The target is a WYL domain-containing protein from Methanosarcinaceae.

Target sequence: MSLEIIKQAITNRNIIRFYYDDKQRIVEPYLIGNTSTGKQSLRAYQIGGYSNSKIPAWKIFTVMNMYDVVLTDDSFSRRPDYNPNDRGMMSILYRVE

Starting minibinder: NDLLFLAGLPPQDREVLSQQYAYIQTIRDPVIRAALLARLRAFVAAYKANGGDRELKRRFYRDIPKAFRVVERLEGRPDEEDDDDD

The predicted pose of the binder on its target:
């Protein structure tokens, strides 16, 4: 279950890897919430993998468009620019505390 | 209406495709809603028939979000993607 892997990574502050738009992404996962259209989405800091834009950077990923999510053994520290009260989410389901 | 068609898929795929199914049901245009549901069912059938072919899965997950974005523009839905990758 991808959501269970993402929740585990948020709790333990582990990096995850997954495919999104046919490209591998390597991210620090911070927050799962629901957007205004009812899509469950992940707020994450992309640190590796493919990106058309410059990384590292904050990104939002729609969970239903992610596949082959893998938990890695690599850890991350809570970033000082992380906003736990993400205004892009109508409700927050799970987050780095 | 029924998620039985997802039975037998890997658990991650069942989870995210059930979210896609639920999202498709929110589409207001009934012709577009039916077409996207048929596309989802067709992918699942082809994926099972071809032994979980990775290329079929890759293409579907690449292309279906593009279809959702088109519908979102047509129905005036907010742009919720951070598309720095566009």
């Amino acid at each position: 279950m991808s959501l269970e892997i993402i929740k585990q990574a948020i709790t333990n502050r582990n990096i995850i890897r997954f495919y999104y738009d046919d490209k591998q992404r390597i991210v620090e996962p911070y927050l799962i919430g629901n957007t205004s259209t009812g899509k469950q989405s992940l707020r994450a800091y992309q640190i590796g993998g493919y990106s058309n834009s410059k990384i590292p950077a904050w990104k939002i990923f729609t969970v239903m468009n992610m596949y082959d999510v893998v938990l890695t053994d690599d850890s991350f520290s809570r970033r000082p620019d992380y906003n736990p009260n993400d205004r892009g989410m109508m409700s927050i389901l799970y987050r780095v505390e | 209406n029924d998620l039985l068609f997802l039975a037998g898929l890997p658990p991650q795929d069942r989870e995210v495709l059930s979210q896609q199914y639920a999202y498709i049901q929110t589409i207001r245009d009934p012709v577009i809603r039916a077409a996207l549901l048929a596309r989802l069912r067709a992918f699942v059938a082809a994926y099972k028939a071809n032994g979980g072919d990775r290329e079929l899965k890759r293409r579907f997950y690449r292309d279906i979000p593009k279809a959702f974005r088109v519908v979102e523009r047509l129905e005036g839905r907010p742009d919720e993607e951070d598309d720095d990758d566009d």

All structures and effects here are computed, not measured, and each outcome comes from comparing predicted interfaces.

## Design 1: E72V

E72, in the binder's third helix, forms a salt bridge with target K39. Following E72V, the binder is predicted to bind far more weakly. Valine only grazes K39, and binder Q12 loses some of its hold on target D68 and V69. The likely cause is that an uncharged side chain cannot pair with the lysine. The starting sequence remains the working design.

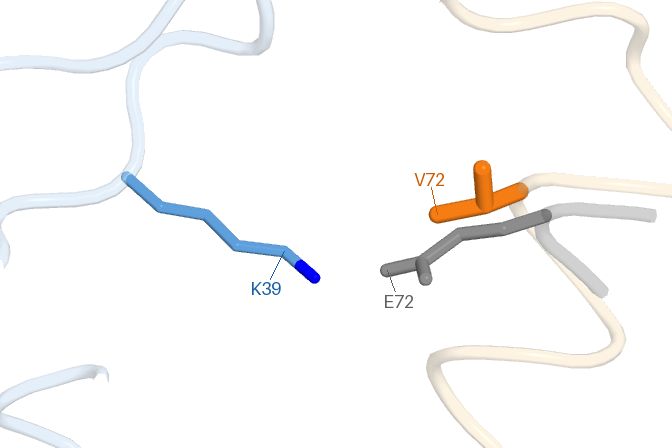
E72V beside target K39, with the old side chain gray, the new one orange and target residues blue. Here and below, any dashes link polar atoms that lie close in one sampled model; a bond that most other predictions lack is treated as absent in the text.

## Design 2: E15T

E15, in the binder's first helix, lies against target M1, S2 and L3, hydrogen bonding to the latter two. Upon E15T, the complex is predicted to form much less readily, and the swap is dropped. Threonine keeps only a hydrogen bond to the M1 backbone. Its branching close to the main chain suits helices poorly and may hinder snug packing here.

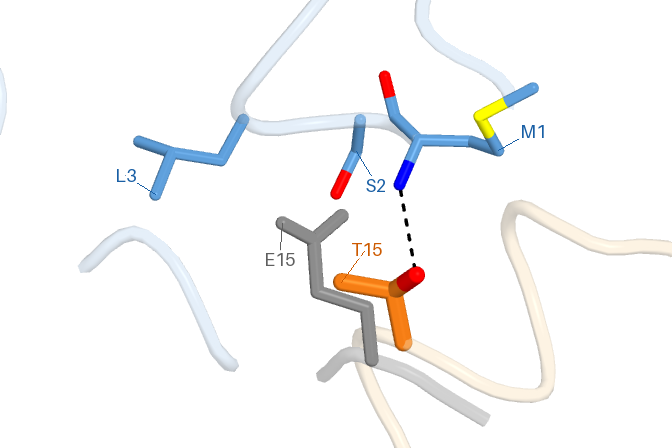
E15T with target M1, S2 and L3.

## Design 3: R54N

Binder R54, in the third helix, just brushes target D68. Here R54N lowers predicted binding, so arginine stays. Asparagine finds no lasting contact, and binder K57 comes away from target Y67. Even a loosely placed positive charge may help near D68.

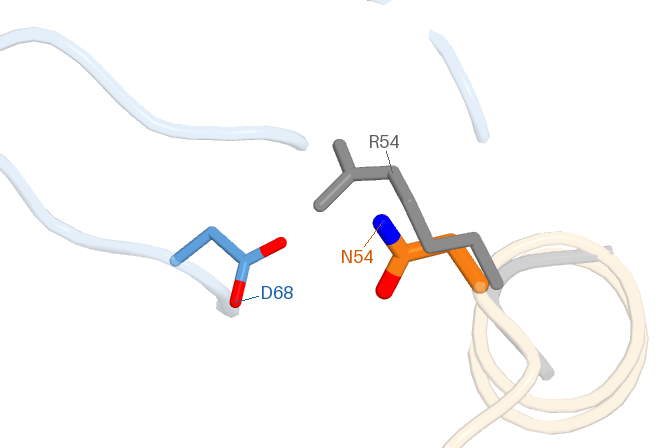
R54N near target D68.

## Design 4: Y61F

Y61, in the binder's third helix, rests against target Y67. Against the target, the Y61F form is predicted to outperform the working design, and it takes over that role. Phenylalanine keeps Y67 and adds target N65. Without a hydroxyl that needs water or a polar partner, the ring probably settles more easily onto this surface.

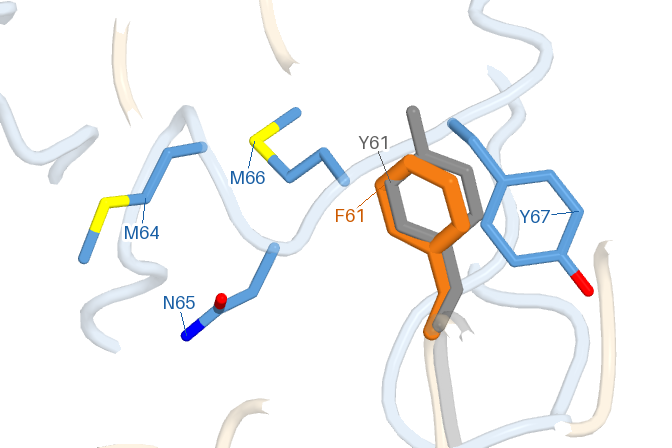
Y61F with target M64, N65, M66 and Y67.

## Design 5: R58M

R58, in the binder's third helix, lies along target D22 and Y67. Following R58M, the binder is predicted to bind about as strongly as before, and the swap is not kept. Methionine touches the same residues, suggesting that a long side chain matters more here than a charge.

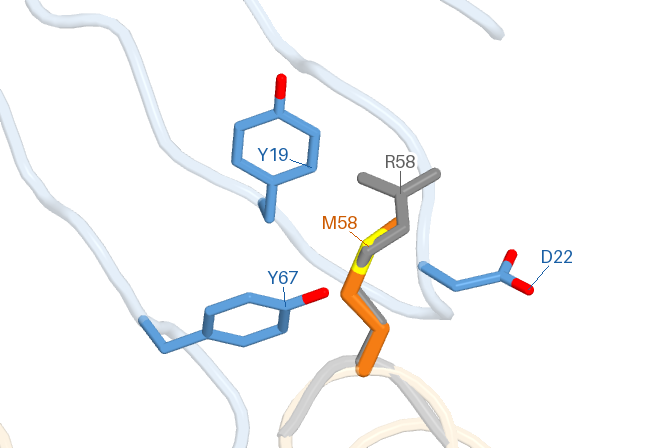
R58M with target Y19, D22 and Y67.

## Design 6: Q12E+R58Q

Binder Q12, in the first helix, touches target M1, S2, D68 and V69 and hydrogen bonds to the backbone of the last two. Binder R58 contacts target D22 and Y67. Upon Q12E+R58Q, the complex is predicted to form far less readily, and both swaps are discarded. E12 retains only M1, and Q58 only Y67. Glutamate cannot donate hydrogen bonds as glutamine does and may be repelled by D68, but either swap could contribute.

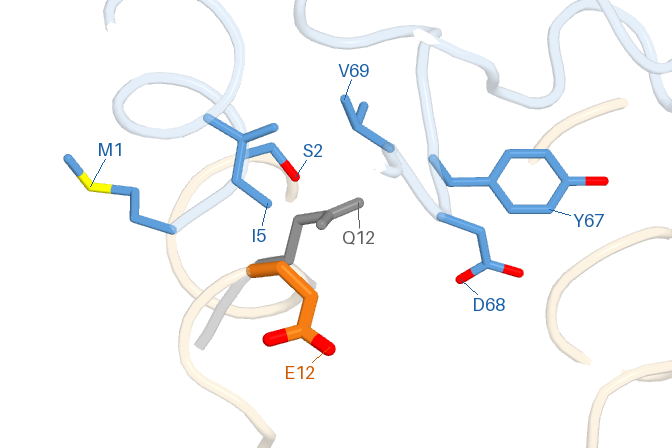
Q12E with target M1, S2, I5, Y67, D68 and V69.

## Design 7: Y23W

Y23, in the binder's first helix, sits against target K39 and M64. Here Y23W reduces predicted binding, so tyrosine stays. Tryptophan keeps both partners, while E81 and D82 in the binder's tail loop lose contacts with target R43, I60 and Y20. The bigger ring may shift the fit, though its own contacts do not explain the decline.

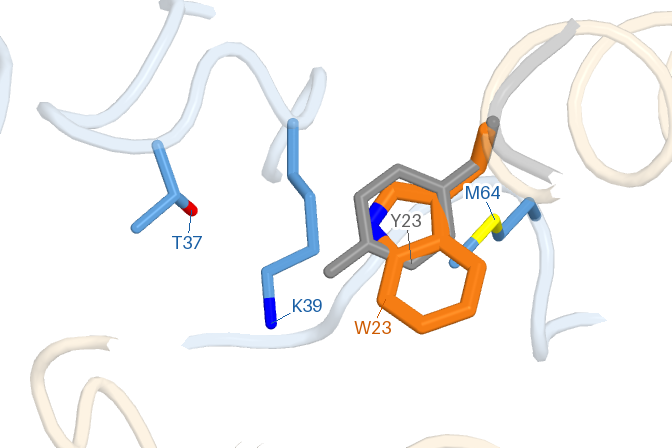
Y23W with target T37, K39 and M64.

## Design 8: E72V+E80S

Binder E72 and the tail residue E80 both form salt bridges with target K39, and E80 also hydrogen bonds to target T35 and T37. Against the target, the E72V+E80S form is predicted to perform far worse than the working design, which stands. The pose is too uncertain to read contacts from. Removing both acids plausibly leaves K39 unpaired, but E72V was already damaging alone, so the share due to E80S is unknown.

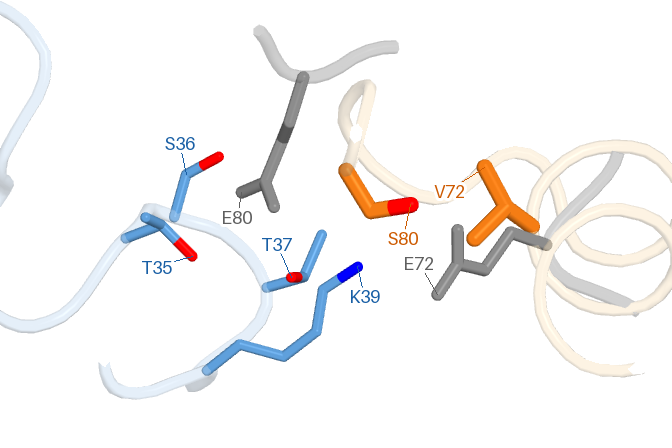
E72V+E80S laid onto the earlier design's pose, with target T35, S36, T37 and K39.

## Design 9: K57F

K57, in the binder's third helix, leans on target Y67 and forms a salt bridge with target D68. Following K57F, the binder is predicted to bind much more weakly, and lysine is retained. The ring still meets Y67, but the salt bridge goes, as do distant contacts with target M64 and Q40. Lysine probably suits this spot because it offers both a carbon chain for packing and a charged tip.

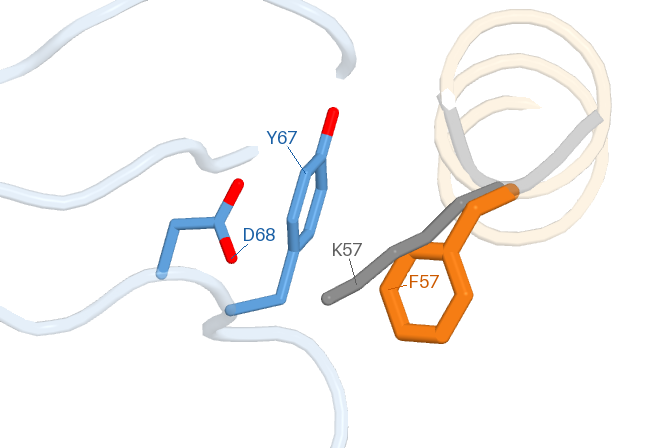
K57F with target Y67 and D68.

## Design 10: E15K

Binder E15 hydrogen bonds to the backbone of target S2 and L3 and to the S2 side chain. Upon E15K, the complex is predicted to form far less readily, leaving the working design unchanged. Lysine touches only target M1. A long, positive side chain is probably unwelcome beside the target's amino terminus and exposed backbone NH groups.

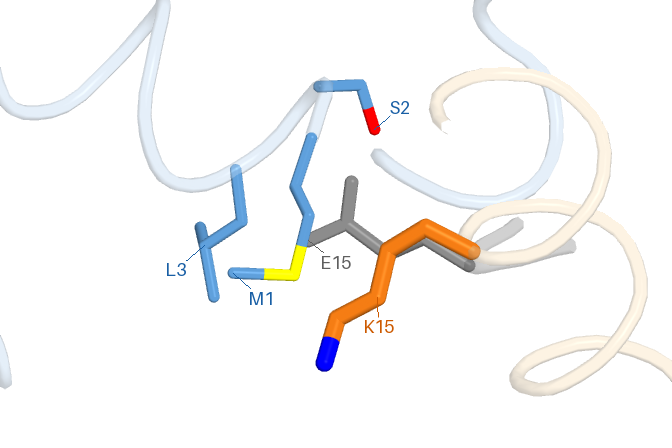
E15K with target M1, S2 and L3.

## Design 11: Q12N

Binder Q12 spans the gap between the target's first residues and its D68–V69 backbone. Here Q12N weakens predicted binding and is set aside. Asparagine only skims target I5 and V69, and binder E15 loses its hydrogen bonds to target S2 and L3. The amide is the same but the chain is a carbon shorter, which points to reach as the problem.

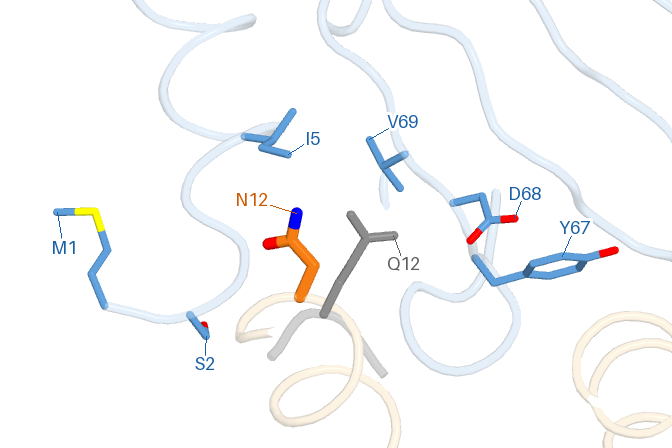
Q12N with target M1, S2, I5, Y67, D68 and V69.

## Design 12: E72D+D83P

Binder E72 pairs with target K39. D83, in the binder's tail, contacts target Y20, K59 and F61, with salt bridges to R25 and K59 and a backbone hydrogen bond to I60. Against the target, the E72D+D83P form is predicted to do better, and it becomes the working design.

D72 preserves the K39 bridge. P83 gives up the salt bridges but keeps the packing, and its backbone hydrogen bonds to K59. Binder E80 meanwhile moves from target T35 and T37 toward T62 and N65. Proline may stiffen the tail in a useful shape, though neither swap can be credited alone.

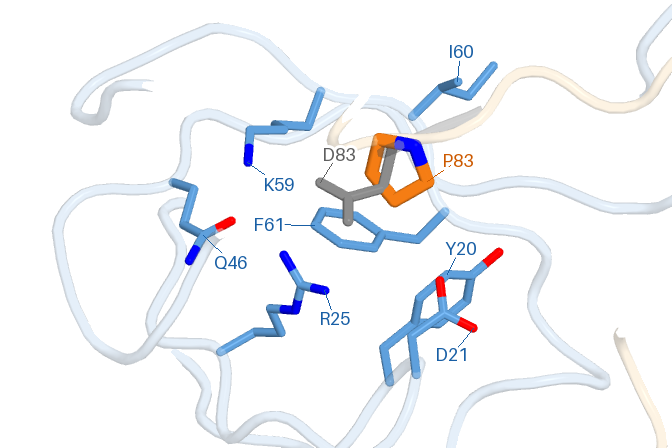
D83P with target Y20, D21, R25, Q46, K59, I60 and F61.

## Design 13: Q19I

Q19, in the binder's first helix, hydrogen bonds to target Q40 and touches target M64. Following Q19I, predicted binding is about as strong as before, so glutamine remains. Isoleucine keeps M64 and loses the hydrogen bond, which is either worth little or offset by the more hydrophobic contact.

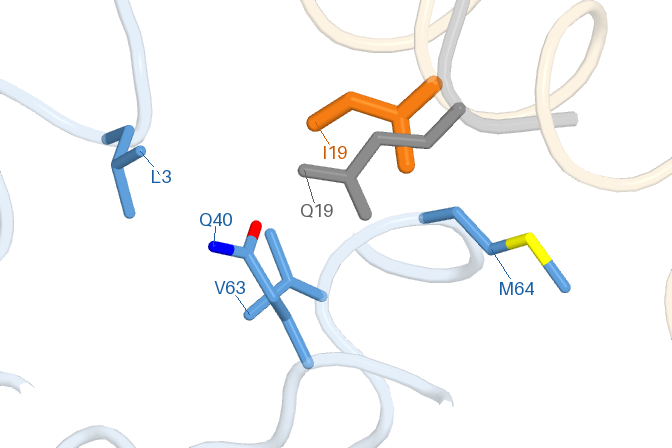
Q19I with target L3, Q40, V63 and M64.

## Design 14: V16I+E80F

V16, in the binder's first helix, touches target M64, while binder E80 pairs with target K39 and hydrogen bonds to T62 and N65. Upon V16I+E80F, the complex is predicted to form less readily, and neither swap is kept. I16 adds target S2 and V63, but F80 hardly reaches K39 or T62. The lost polar network is the likelier cause, although the two swaps are not separated.

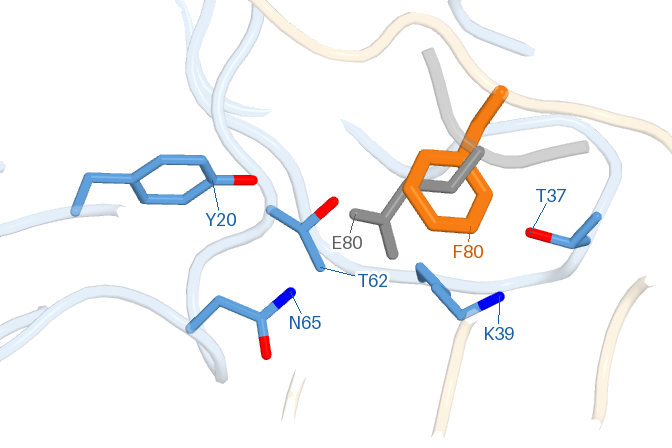
E80F with target Y20, T37, K39, T62 and N65.

## Design 15: E15A

Binder E15 still hydrogen bonds to target S2 and L3 and lies against M1. Here E15A raises predicted binding and joins the working design. Alanine makes no such bonds but nestles against M1 and L3, and binder Q19 gains packing with target Q40. The glutamate's bonds are evidently dispensable. A small, helix-favoring residue may allow a close fit that branched threonine and long, positive lysine do not, although those were tried in earlier backgrounds.

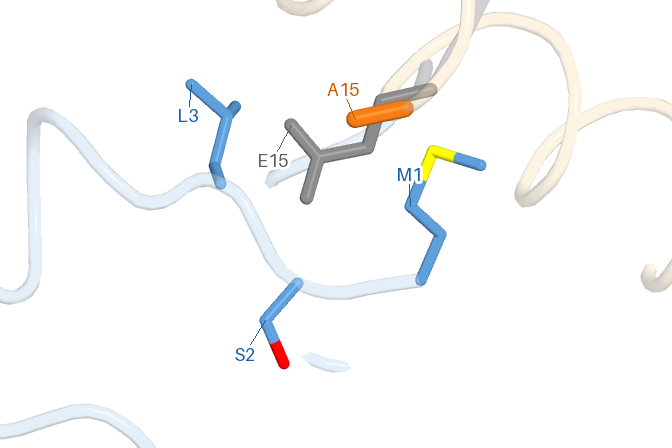
E15A with target M1, S2 and L3.

## Design 16: E80W

Binder E80 now hydrogen bonds to target Y20, T62 and N65 while pairing with K39. Against the target, the E80W form is predicted to fare far worse than the working design, so glutamate stays. Tryptophan lies instead against target T35, I60 and G88. As a lone swap, it suggests that new packing cannot replace the acid's polar network.

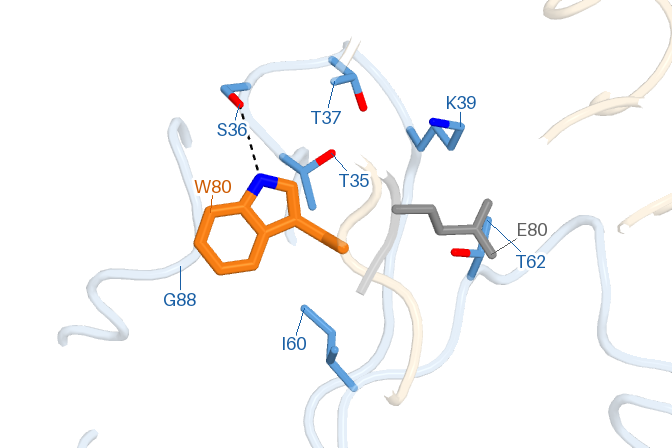
E80W with target T35, S36, T37, K39, I60, T62 and G88.

## Design 17: Q12L+P83K

Binder Q12 touches target L3 and hydrogen bonds to the D68–V69 backbone, while binder P83 rests on target Y20, K59 and F61. Following Q12L+P83K, the binder is predicted to bind more weakly, and the pair is dropped. L12 contacts target I5 and V69 without hydrogen bonding, and K83 finds no stable partner. Leucine may be too short, and lysine may be repelled by target R25 and K59, so the blame cannot be divided.

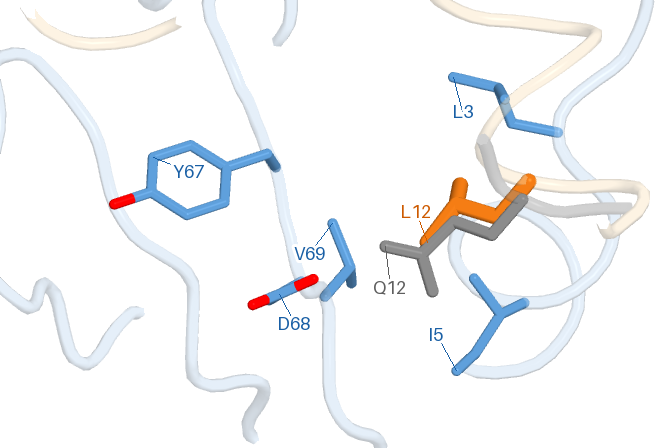
Q12L with target L3, I5, Y67, D68 and V69.

## Design 18: D86E

D86, the binder's last residue, only brushes target S53. Upon D86E, the complex is predicted to form about as readily, and the working design stands. Glutamate is just as loosely placed, near target N52, so the tail's tip probably contributes little.

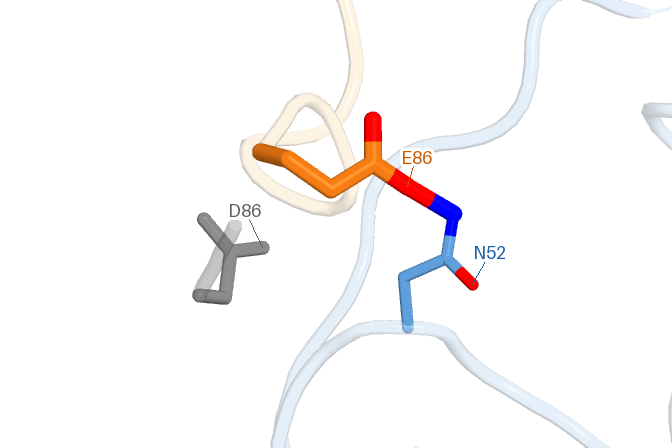
D86E near target N52, with the old binder laid onto the new pose.

## Design 19: Q12M

Binder Q12 contacts target L3, D68 and V69, hydrogen bonding to the backbone of the latter two. Here Q12M keeps predicted binding roughly steady and is not adopted. Methionine trades those bonds for contact with the hydrophobic target residues L3, I5, I6 and V69. A long, unbranched side chain can apparently serve through either chemistry.

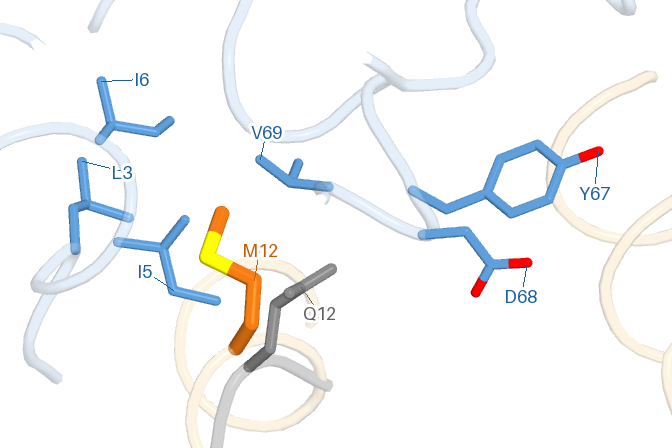
Q12M with target L3, I5, I6, Y67, D68 and V69.

## What the target wants

The best design overall is design 15, carrying E15A+Y61F+E72D+D83P. Its interface is confidently modelled, and it is predicted to bind far better than the start.

Final sequence: NDLLFLAGLPPQDRAVLSQQYAYIQTIRDPVIRAALLARLRAFVAAYKANGGDRELKRRFFRDIPKAFRVVDRLEGRPDEEDPDDD

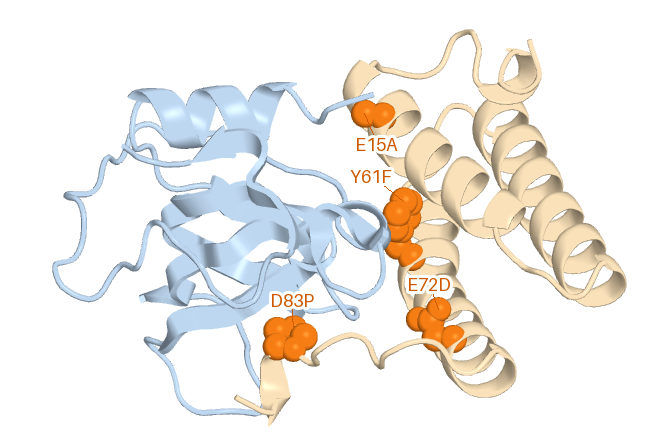
The final complex, with the target pale blue, the binder pale orange and side chains that differ from the start as orange spheres.

In the binder's first helix, the predictions favor a long, neutral, unbranched residue at 12, either glutamine or methionine, and alanine at 15 against target M1 and L3. Binder V16, Q20 and Y23 gather around target M64, joined by F68 from the third helix, while position 19 tolerates isoleucine.

In the third helix, they favor positive residues at 54 and 57 near target D68, a long side chain at 58, and phenylalanine at 61 against target N65 to Y67. Target K39 is best met by acids at both 72 and 80, with E80 also bonding to target Y20, T62 and N65. Proline at 83 fits against target Y20, K59 and F61, though it was tested only together with D72.

The predictions argue against asparagine at 12, threonine or lysine at 15, tryptophan at 23, and hydrophobic replacements for the charged residues at 57, 72 and 80.